Substitutions in an antibody Fv against a PilZ domain protein

A phenylalanine at the end of a loop sat in the middle of the site that this antibody Fv covered on its target, a PilZ domain-containing protein from Nitrobacteraceae. Every structure and every effect on binding described here came from computational prediction, and none was measured.

Target sequence: MSEHRIAPRKRVFKAGTIEFGGGGIDCTVRNLSDTGAALSVESPAGIPSEFNLVVVSDQISRMCRVVWRKENRIGITFD

Starting design: VH: QVQLVQSGAEVKKPGASVKVSCKASGYTPRYYSMSWVRQAPGQGLEWMGVINSLGDTLYAQKLQGRVTMTTDTSTSTAYMELRSLRSDDTAVYYCARHHLNTMLVWGQGTTVTVSS VL: DIQMTQSPSSLSASVGDRVTITCRASEDISNELSWYQQKPGKAPKLLIYAASSLATGVPSRFSGSGSGTDFTLTISSLQPEDFATYYCQQDYLGYTFGQGTKLEIK

The predicted pose of the binder on its target:
């Protein structure tokens, strides 16, 4: 039986892209962990509940789900 | 092509504050990030912090509590304020526009002298 | 914050020499490292990003390598205009710089 661990979120400031519907929206990746992140976005309006997050510097392309939205931030979990 | 033009040189006394501006000219996307970097005479580069066009910030731990970065998107201008100045804050202060996570376009630098 | 340590602090070399500058991170930063060149009185200029990717307009004699904690900048055939100070920078957690390596041309 493996212990379930949620990795501590690190305060980062990385360029990211929210990809859906053949397009992308720029974001800043904050509070990144193995299980999720907070994203700074110009507007959360029109961003679907599921999308692919690309973090070019980390060579990451992962499906994620929105957990919360607040002003210019969205919280996500990775699938 | 973006150019960054910073405010002019400053001479300050210990205990004062300084606020340096950095204005972007040319095309500026609505979403961008800007770092501030300083360099004391004869010394290396020291990253101070980063701000995006939404006002979100991350400061270098050494400067947390003394630095405030702001933006005015209507004028395409970023600001860095450093408070409680000491003589070892004498430096050239640069703004740098990010491309992804790199500092691609740099301002000309602003010399701040704190009389010791 | 992540500390970045460059070696050597300074070096002298002749035109045509192969020059190697190293950078060590205090923790694993994957490939999230850039190299900058700075000439006296000028702002820094990006050379390498993502450890090994050459920035646009940078001569091919510049190359970067490494991953994890140990990184290298190489100039394969030193030119007179390469007199400068070189900085590594991590972008894994914040954006800290190494202390710099001053390259003097003999």

Residues are numbered sequentially along each chain, and binder residues are marked VH or VL. The central phenylalanine, target F13, was surrounded by VH V50, N52, D56 and L58. On one side, VH also met target T28, R30, S40 and E42. On the other, VL faced target K10, K14, S57 and D58. Each mutant was built on and compared with the reference, meaning the best design so far, which at first was the starting design.

Mutant 1. Put simply, VH L54G was predicted to make the binder hold its target far less tightly. This CDR-H2 leucine had rested against target S40, V41 and E42, and the mutant could not be placed reliably on the target. Glycine has no side chain and loosens the backbone, so both lost packing and a floppier loop may have contributed.

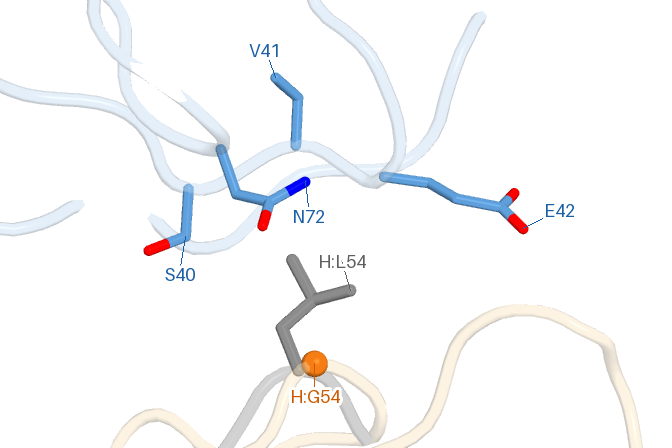
VH L54G, overlaid on the reference pose, with the old side chain in gray, the new residue in orange and target S40, V41, E42 and N72 in blue. The close-ups each come from a single predicted structure, whose polar contacts are dashed; a bond that most other predictions lack is treated as absent in the text.

Mutant 2. In silico, the affinity of VH L58V + VL E32L fell far below that of the reference. VH L58 had lain against target R11 and F13, while VL E32 had formed a salt bridge with target K14. No dependable complex emerged. Shortening the leucine or putting a nonpolar group beside the lysine could each have hurt, but the effects could not be separated.

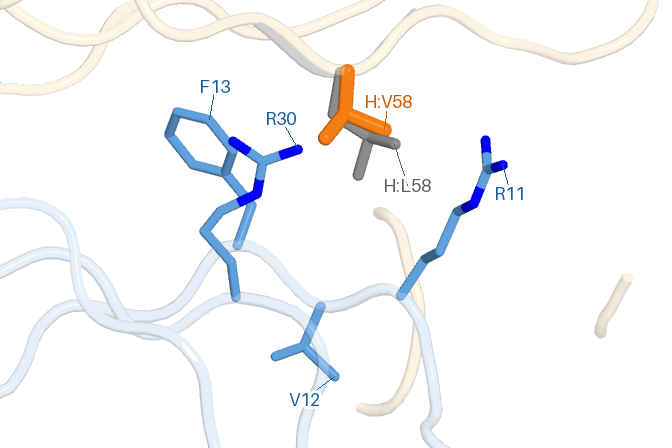
VH L58V beside target R11, V12, F13 and R30.

Mutant 3. For VH N52Q, the best guess from modelling was much weaker binding. The asparagine, in CDR-H2, had touched target F13 and hydrogen bonded to target T28. Glutamine carries the same amide one carbon farther out, which may have been too long a reach, although the mutant's placement was too uncertain to confirm this.

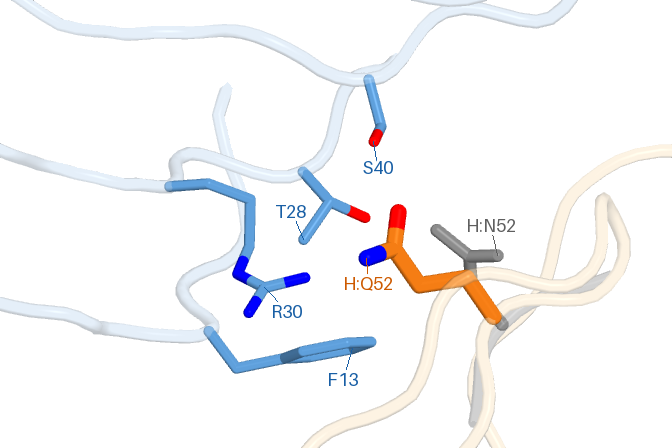
VH N52Q, overlaid on the reference pose, with target F13, T28, R30 and S40.

Mutant 4. VH N52M behaved in the predictions as a severely compromised binder, with no well-defined binding mode. Methionine is longer than asparagine and a poor replacement in a hydrogen bond to target T28. Being hydrophobic near target F13 was apparently not enough.

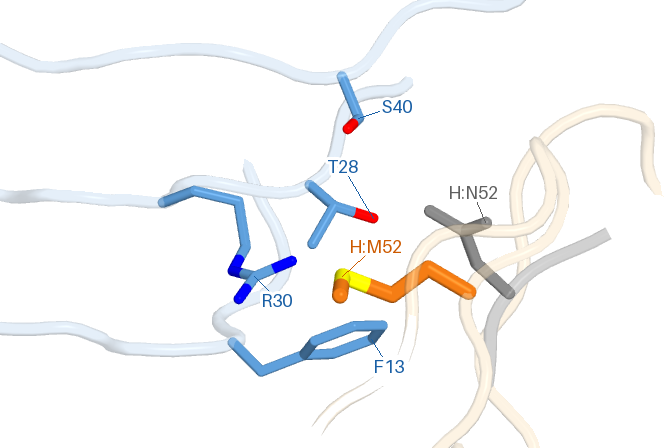
VH N52M, overlaid on the reference pose, near target F13 and T28.

Mutant 5. VH L58A + VH N101G on this target: a large predicted impairment. Alanine removed most of the side chain that had met target R11 and F13. In CDR-H3, VH N101 had contacted target K14 and hydrogen bonded to target S57 and the backbone of target A15. Both positions were trimmed together and the resulting pose was unreliable, so neither alone could be blamed.

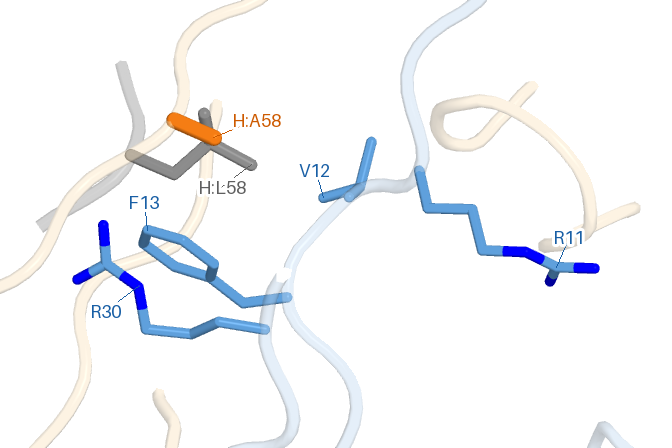
VH L58A with target R11, V12, F13 and R30.

Mutant 6. The bottom line on VL E32K was poorer predicted binding. The CDR-L1 glutamate had paired with target K14 while sitting close to the like-charged target D58. Lysine still touched D58, but lost the salt bridge and brought a positive charge near K14, a plausible cost. VL D91 gained a backbone hydrogen bond to that target lysine, while VH L100 and N101 lost their contacts with target A15.

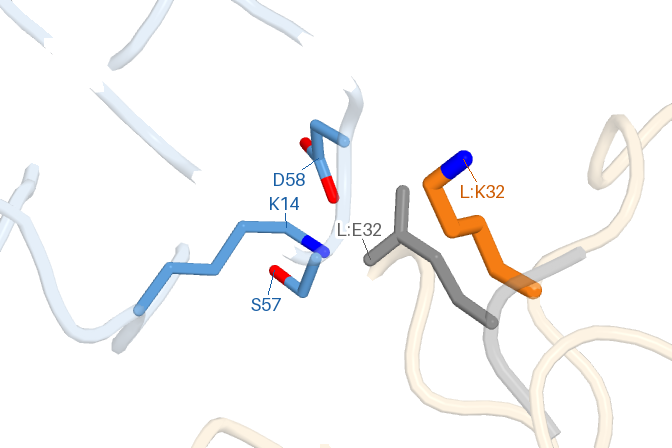
VL E32K among target K14, S57 and D58.

Mutant 7. Put simply, VL N31Q was expected to leave the binder sticking about as before. This CDR-L1 asparagine had only grazed target S57 and Q59, and glutamine merely brushed Q59. There seemed little to gain or lose at this edge, and the substitution was not kept.

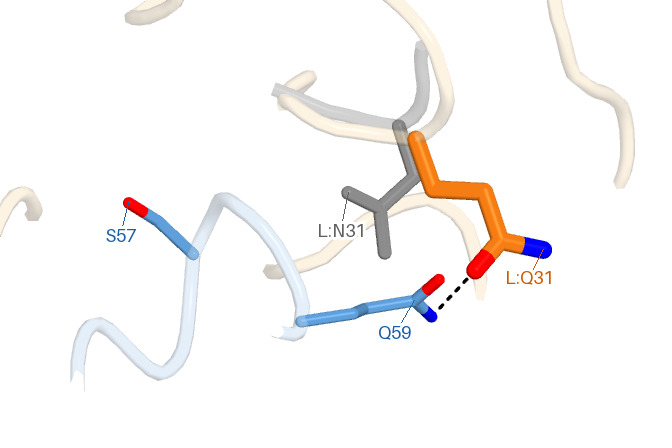
VL N31Q near target S57 and Q59.

Mutant 8. The computed affinity of VH V50W declined sharply relative to the reference. Valine, at the start of CDR-H2, had sat directly against target F13. The much larger tryptophan probably crowded that ring, though there was no trustworthy complex in which to check.

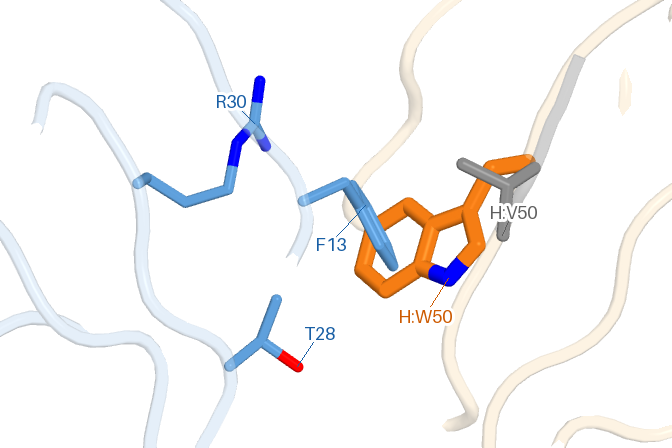
VH V50W, overlaid on the reference pose, with target F13, T28 and R30.

Mutant 9. My reading of the prediction was that VH S33F strengthened binding. The small CDR-H1 serine had scarcely reached target F13 and T28, whereas phenylalanine packed against both and against target K14 and A15. The ring appeared to fill space that the starting design had left empty. This mutant became the reference.

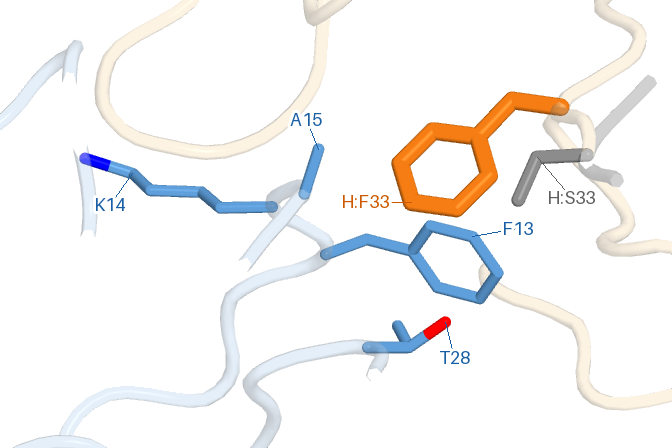
VH S33F with target F13, K14, A15 and T28.

Mutant 10. VH N52L behaved as a much poorer binder in the modelling, and no convincing pose was found. Leucine is close to asparagine in size and shape, but its side chain cannot hydrogen bond to target T28. Together with the glutamine and methionine results, this suggested that the position needed to be both short and polar.

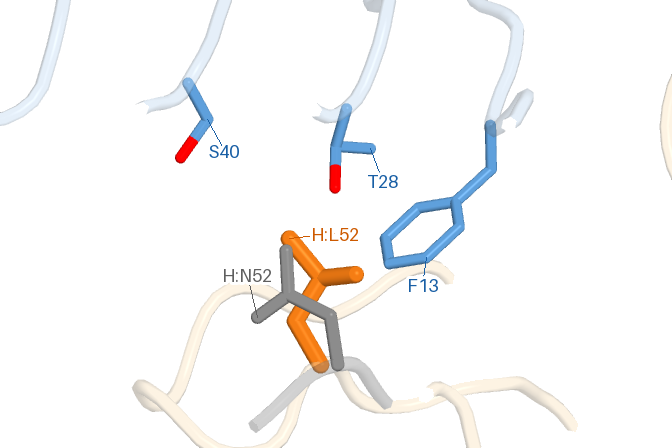
VH N52L, overlaid on the reference pose, with target F13, T28 and S40.

Mutant 11. VL E32Q on this target: a predicted improvement. Glutamine exchanged the salt bridge to target K14 for a hydrogen bond, and also hydrogen bonded to target D58 and the backbone of target S57, against which it packed. With opposite charges side by side on the target, either glutamate or lysine was likely to be repelled by one of them, while a neutral amide could engage both. VL E32Q joined VH S33F in the reference.

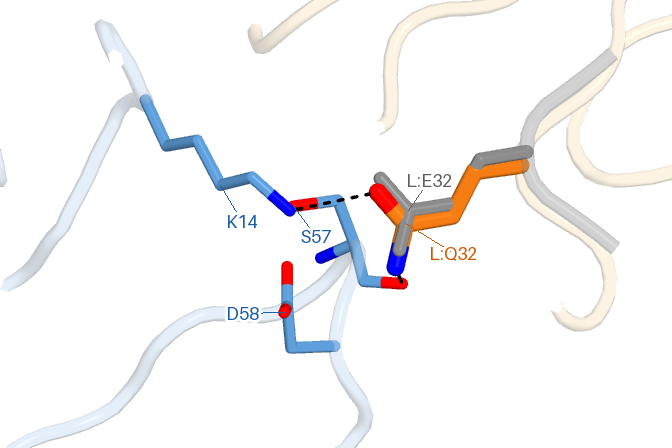
VL E32Q among target K14, S57 and D58.

Mutant 12. The bottom line on VH Y31P was essentially unaffected binding in the prediction. The CDR-H1 tyrosine had lain against target D26 and C27 and hydrogen bonded to target T28, and proline kept only the contact with D26. The contacts did not explain why so much could be spared. The reference retained tyrosine.

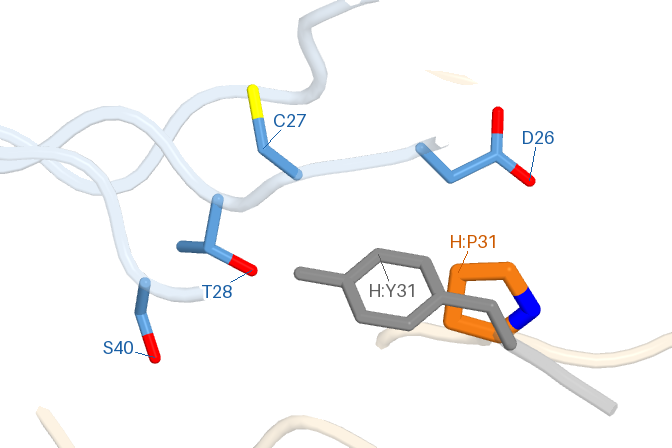
VH Y31P beside target D26, C27, T28 and S40.

Mutant 13. In plain terms, VL N31S left the modelled grip on the target about the same. Serine gave up the faint contacts with target S57 and Q59, while neighbouring VL Q32 settled against target D58. The position again looked peripheral, and the substitution was not carried forward.

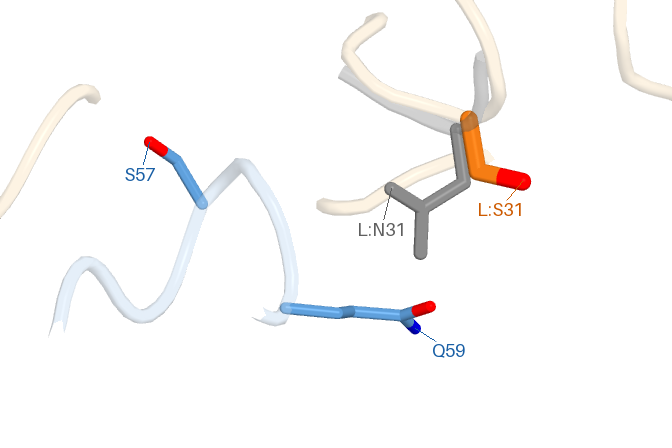
VL N31S near target S57 and Q59.

Mutant 14. In silico, the affinity of VH V50M dropped far below that of the reference. Methionine still touched target F13, and VH D56 gained a salt bridge with target R30, but VL Q32 lost its hydrogen bonds to target K14 and the S57 backbone. Extra length against F13 may have shifted the target enough to disturb the VL side. As with tryptophan, a residue larger than valine seemed not to fit.

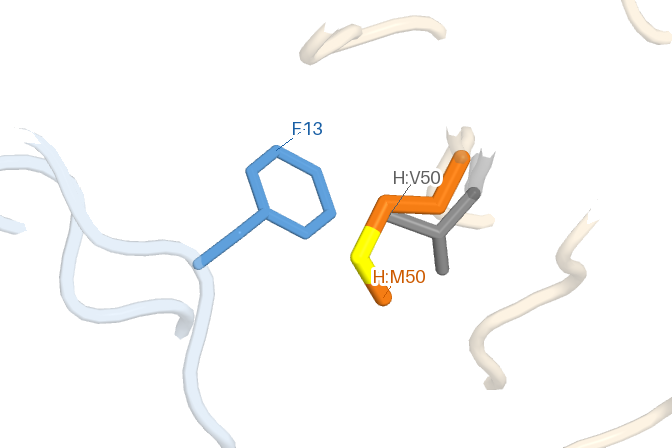
VH V50M next to target F13.

Mutant 15. The best guess from modelling was that VL Y92Q weakened binding. In the reference, this CDR-L3 tyrosine leaned on target K10 and hydrogen bonded through its backbone to target K14. Glutamine only skimmed target K10, V12 and K14, and VL Q32 lost its bond to the target S57 backbone. The ring may have steadied the loop by lying along the lysine's carbon chain.

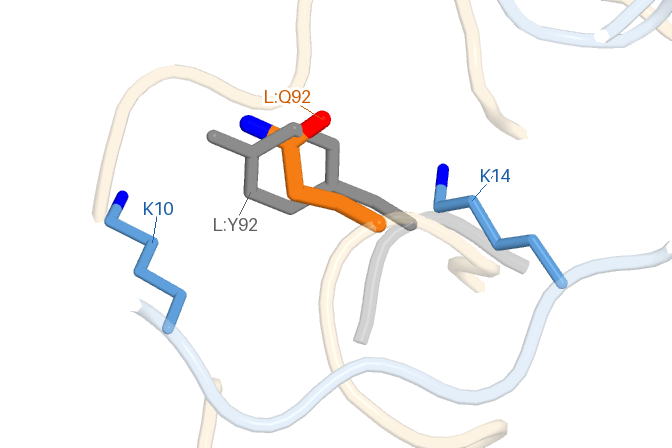
VL Y92Q with target K10 and K14.

Mutant 16. VH Y31N + VH D56T behaved as a heavily compromised binder in the predictions. Asparagine kept only the contact with target D26, while threonine preserved the aspartate's contact with target F13 and hydrogen bond to target S40. Farther away, VH N101 lost its bond to target A15, and VL Q32 let go of target S57. Since proline had shed the same contacts at VH 31 harmlessly, suspicion fell on removing the negative charge near target R30 and R73. However, VH D56 showed no salt bridge in this reference, and D56T was never tried alone.

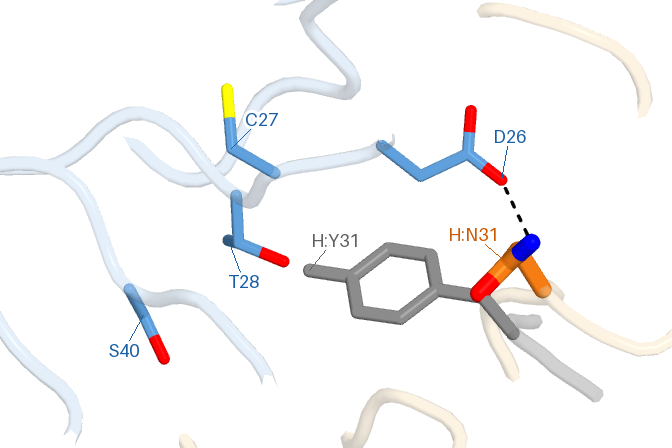
VH Y31N beside target D26, C27, T28 and S40.

Mutant 17. VH N52D + VL G94N on this target: a computed improvement. Aspartate, short and polar like asparagine, kept the contact with target F13 and the hydrogen bond to target T28. VL 94, in CDR-L3, made no lasting target contact before or after. Elsewhere, VH D56 regained its salt bridge with target R30, and VH L58 its packing against target R11. Added negative charge may have suited this arginine-bearing surface, or replacing glycine may have firmed up CDR-L3. Neither substitution was isolated, and both entered the reference.

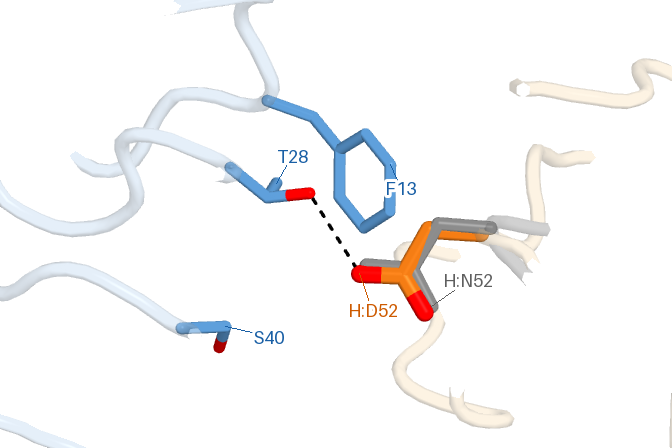
VH N52D with target F13, T28 and S40.

Mutant 18. The bottom line on VH H99V was no appreciable change in predicted binding. Although the position lay in CDR-H3, neither histidine nor valine consistently touched the target, which probably explained the indifference. The histidine stayed.

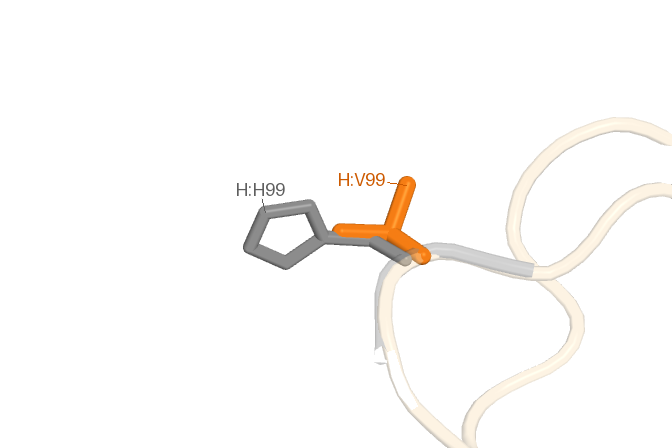
VH H99V, with no target residue close enough to be drawn.

The best design overall was mutant 17, which carried VH S33F + VH N52D + VL E32Q + VL G94N. It was predicted to bind far better than the starting design, and its interface was modelled with confidence.

Final design: VH: QVQLVQSGAEVKKPGASVKVSCKASGYTPRYYFMSWVRQAPGQGLEWMGVIDSLGDTLYAQKLQGRVTMTTDTSTSTAYMELRSLRSDDTAVYYCARHHLNTMLVWGQGTTVTVSS VL: DIQMTQSPSSLSASVGDRVTITCRASEDISNQLSWYQQKPGKAPKLLIYAASSLATGVPSRFSGSGSGTDFTLTISSLQPEDFATYYCQQDYLNYTFGQGTKLEIK

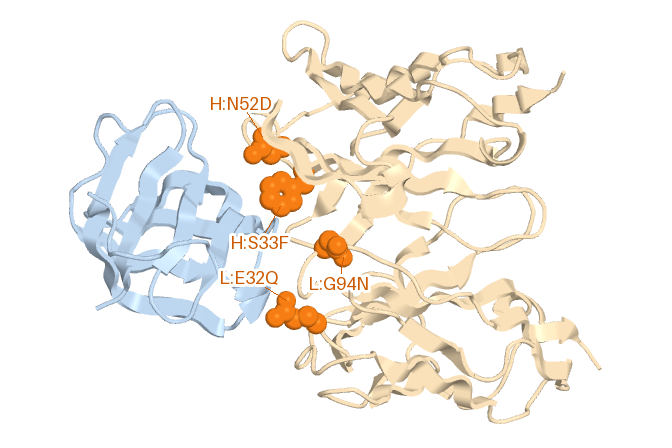
The whole final complex, with the target in pale blue, the binder in pale orange and the side chains that differ from the start as orange spheres.

Taken together, the predictions favored a close fit around target F13: an aromatic ring at VH 33, where there was room, and a compact valine at VH 50. At VH 52 they favored a short polar side chain, asparagine or aspartate, able to hydrogen bond to target T28. Leucine at VH 54 covered target V41 and E42. The best design also retained VH D56 facing target R30 and R73, VH L58 against target R11 and F13, and VH N101 bonded to target A15 and S57, although these positions were only ever changed in pairs of substitutions.

On the VL side, the predictions favored a neutral amide at VL 32, between target K14 and D58, and tyrosine at VL 92. VL 31 and VH 99 tolerated the changes tried without benefiting, as did VH 31 with proline. The choices to avoid were extra bulk at VH 50, longer or nonpolar residues at VH 52, glycine at VH 54, a positive charge at VL 32 and loss of the ring at VL 92.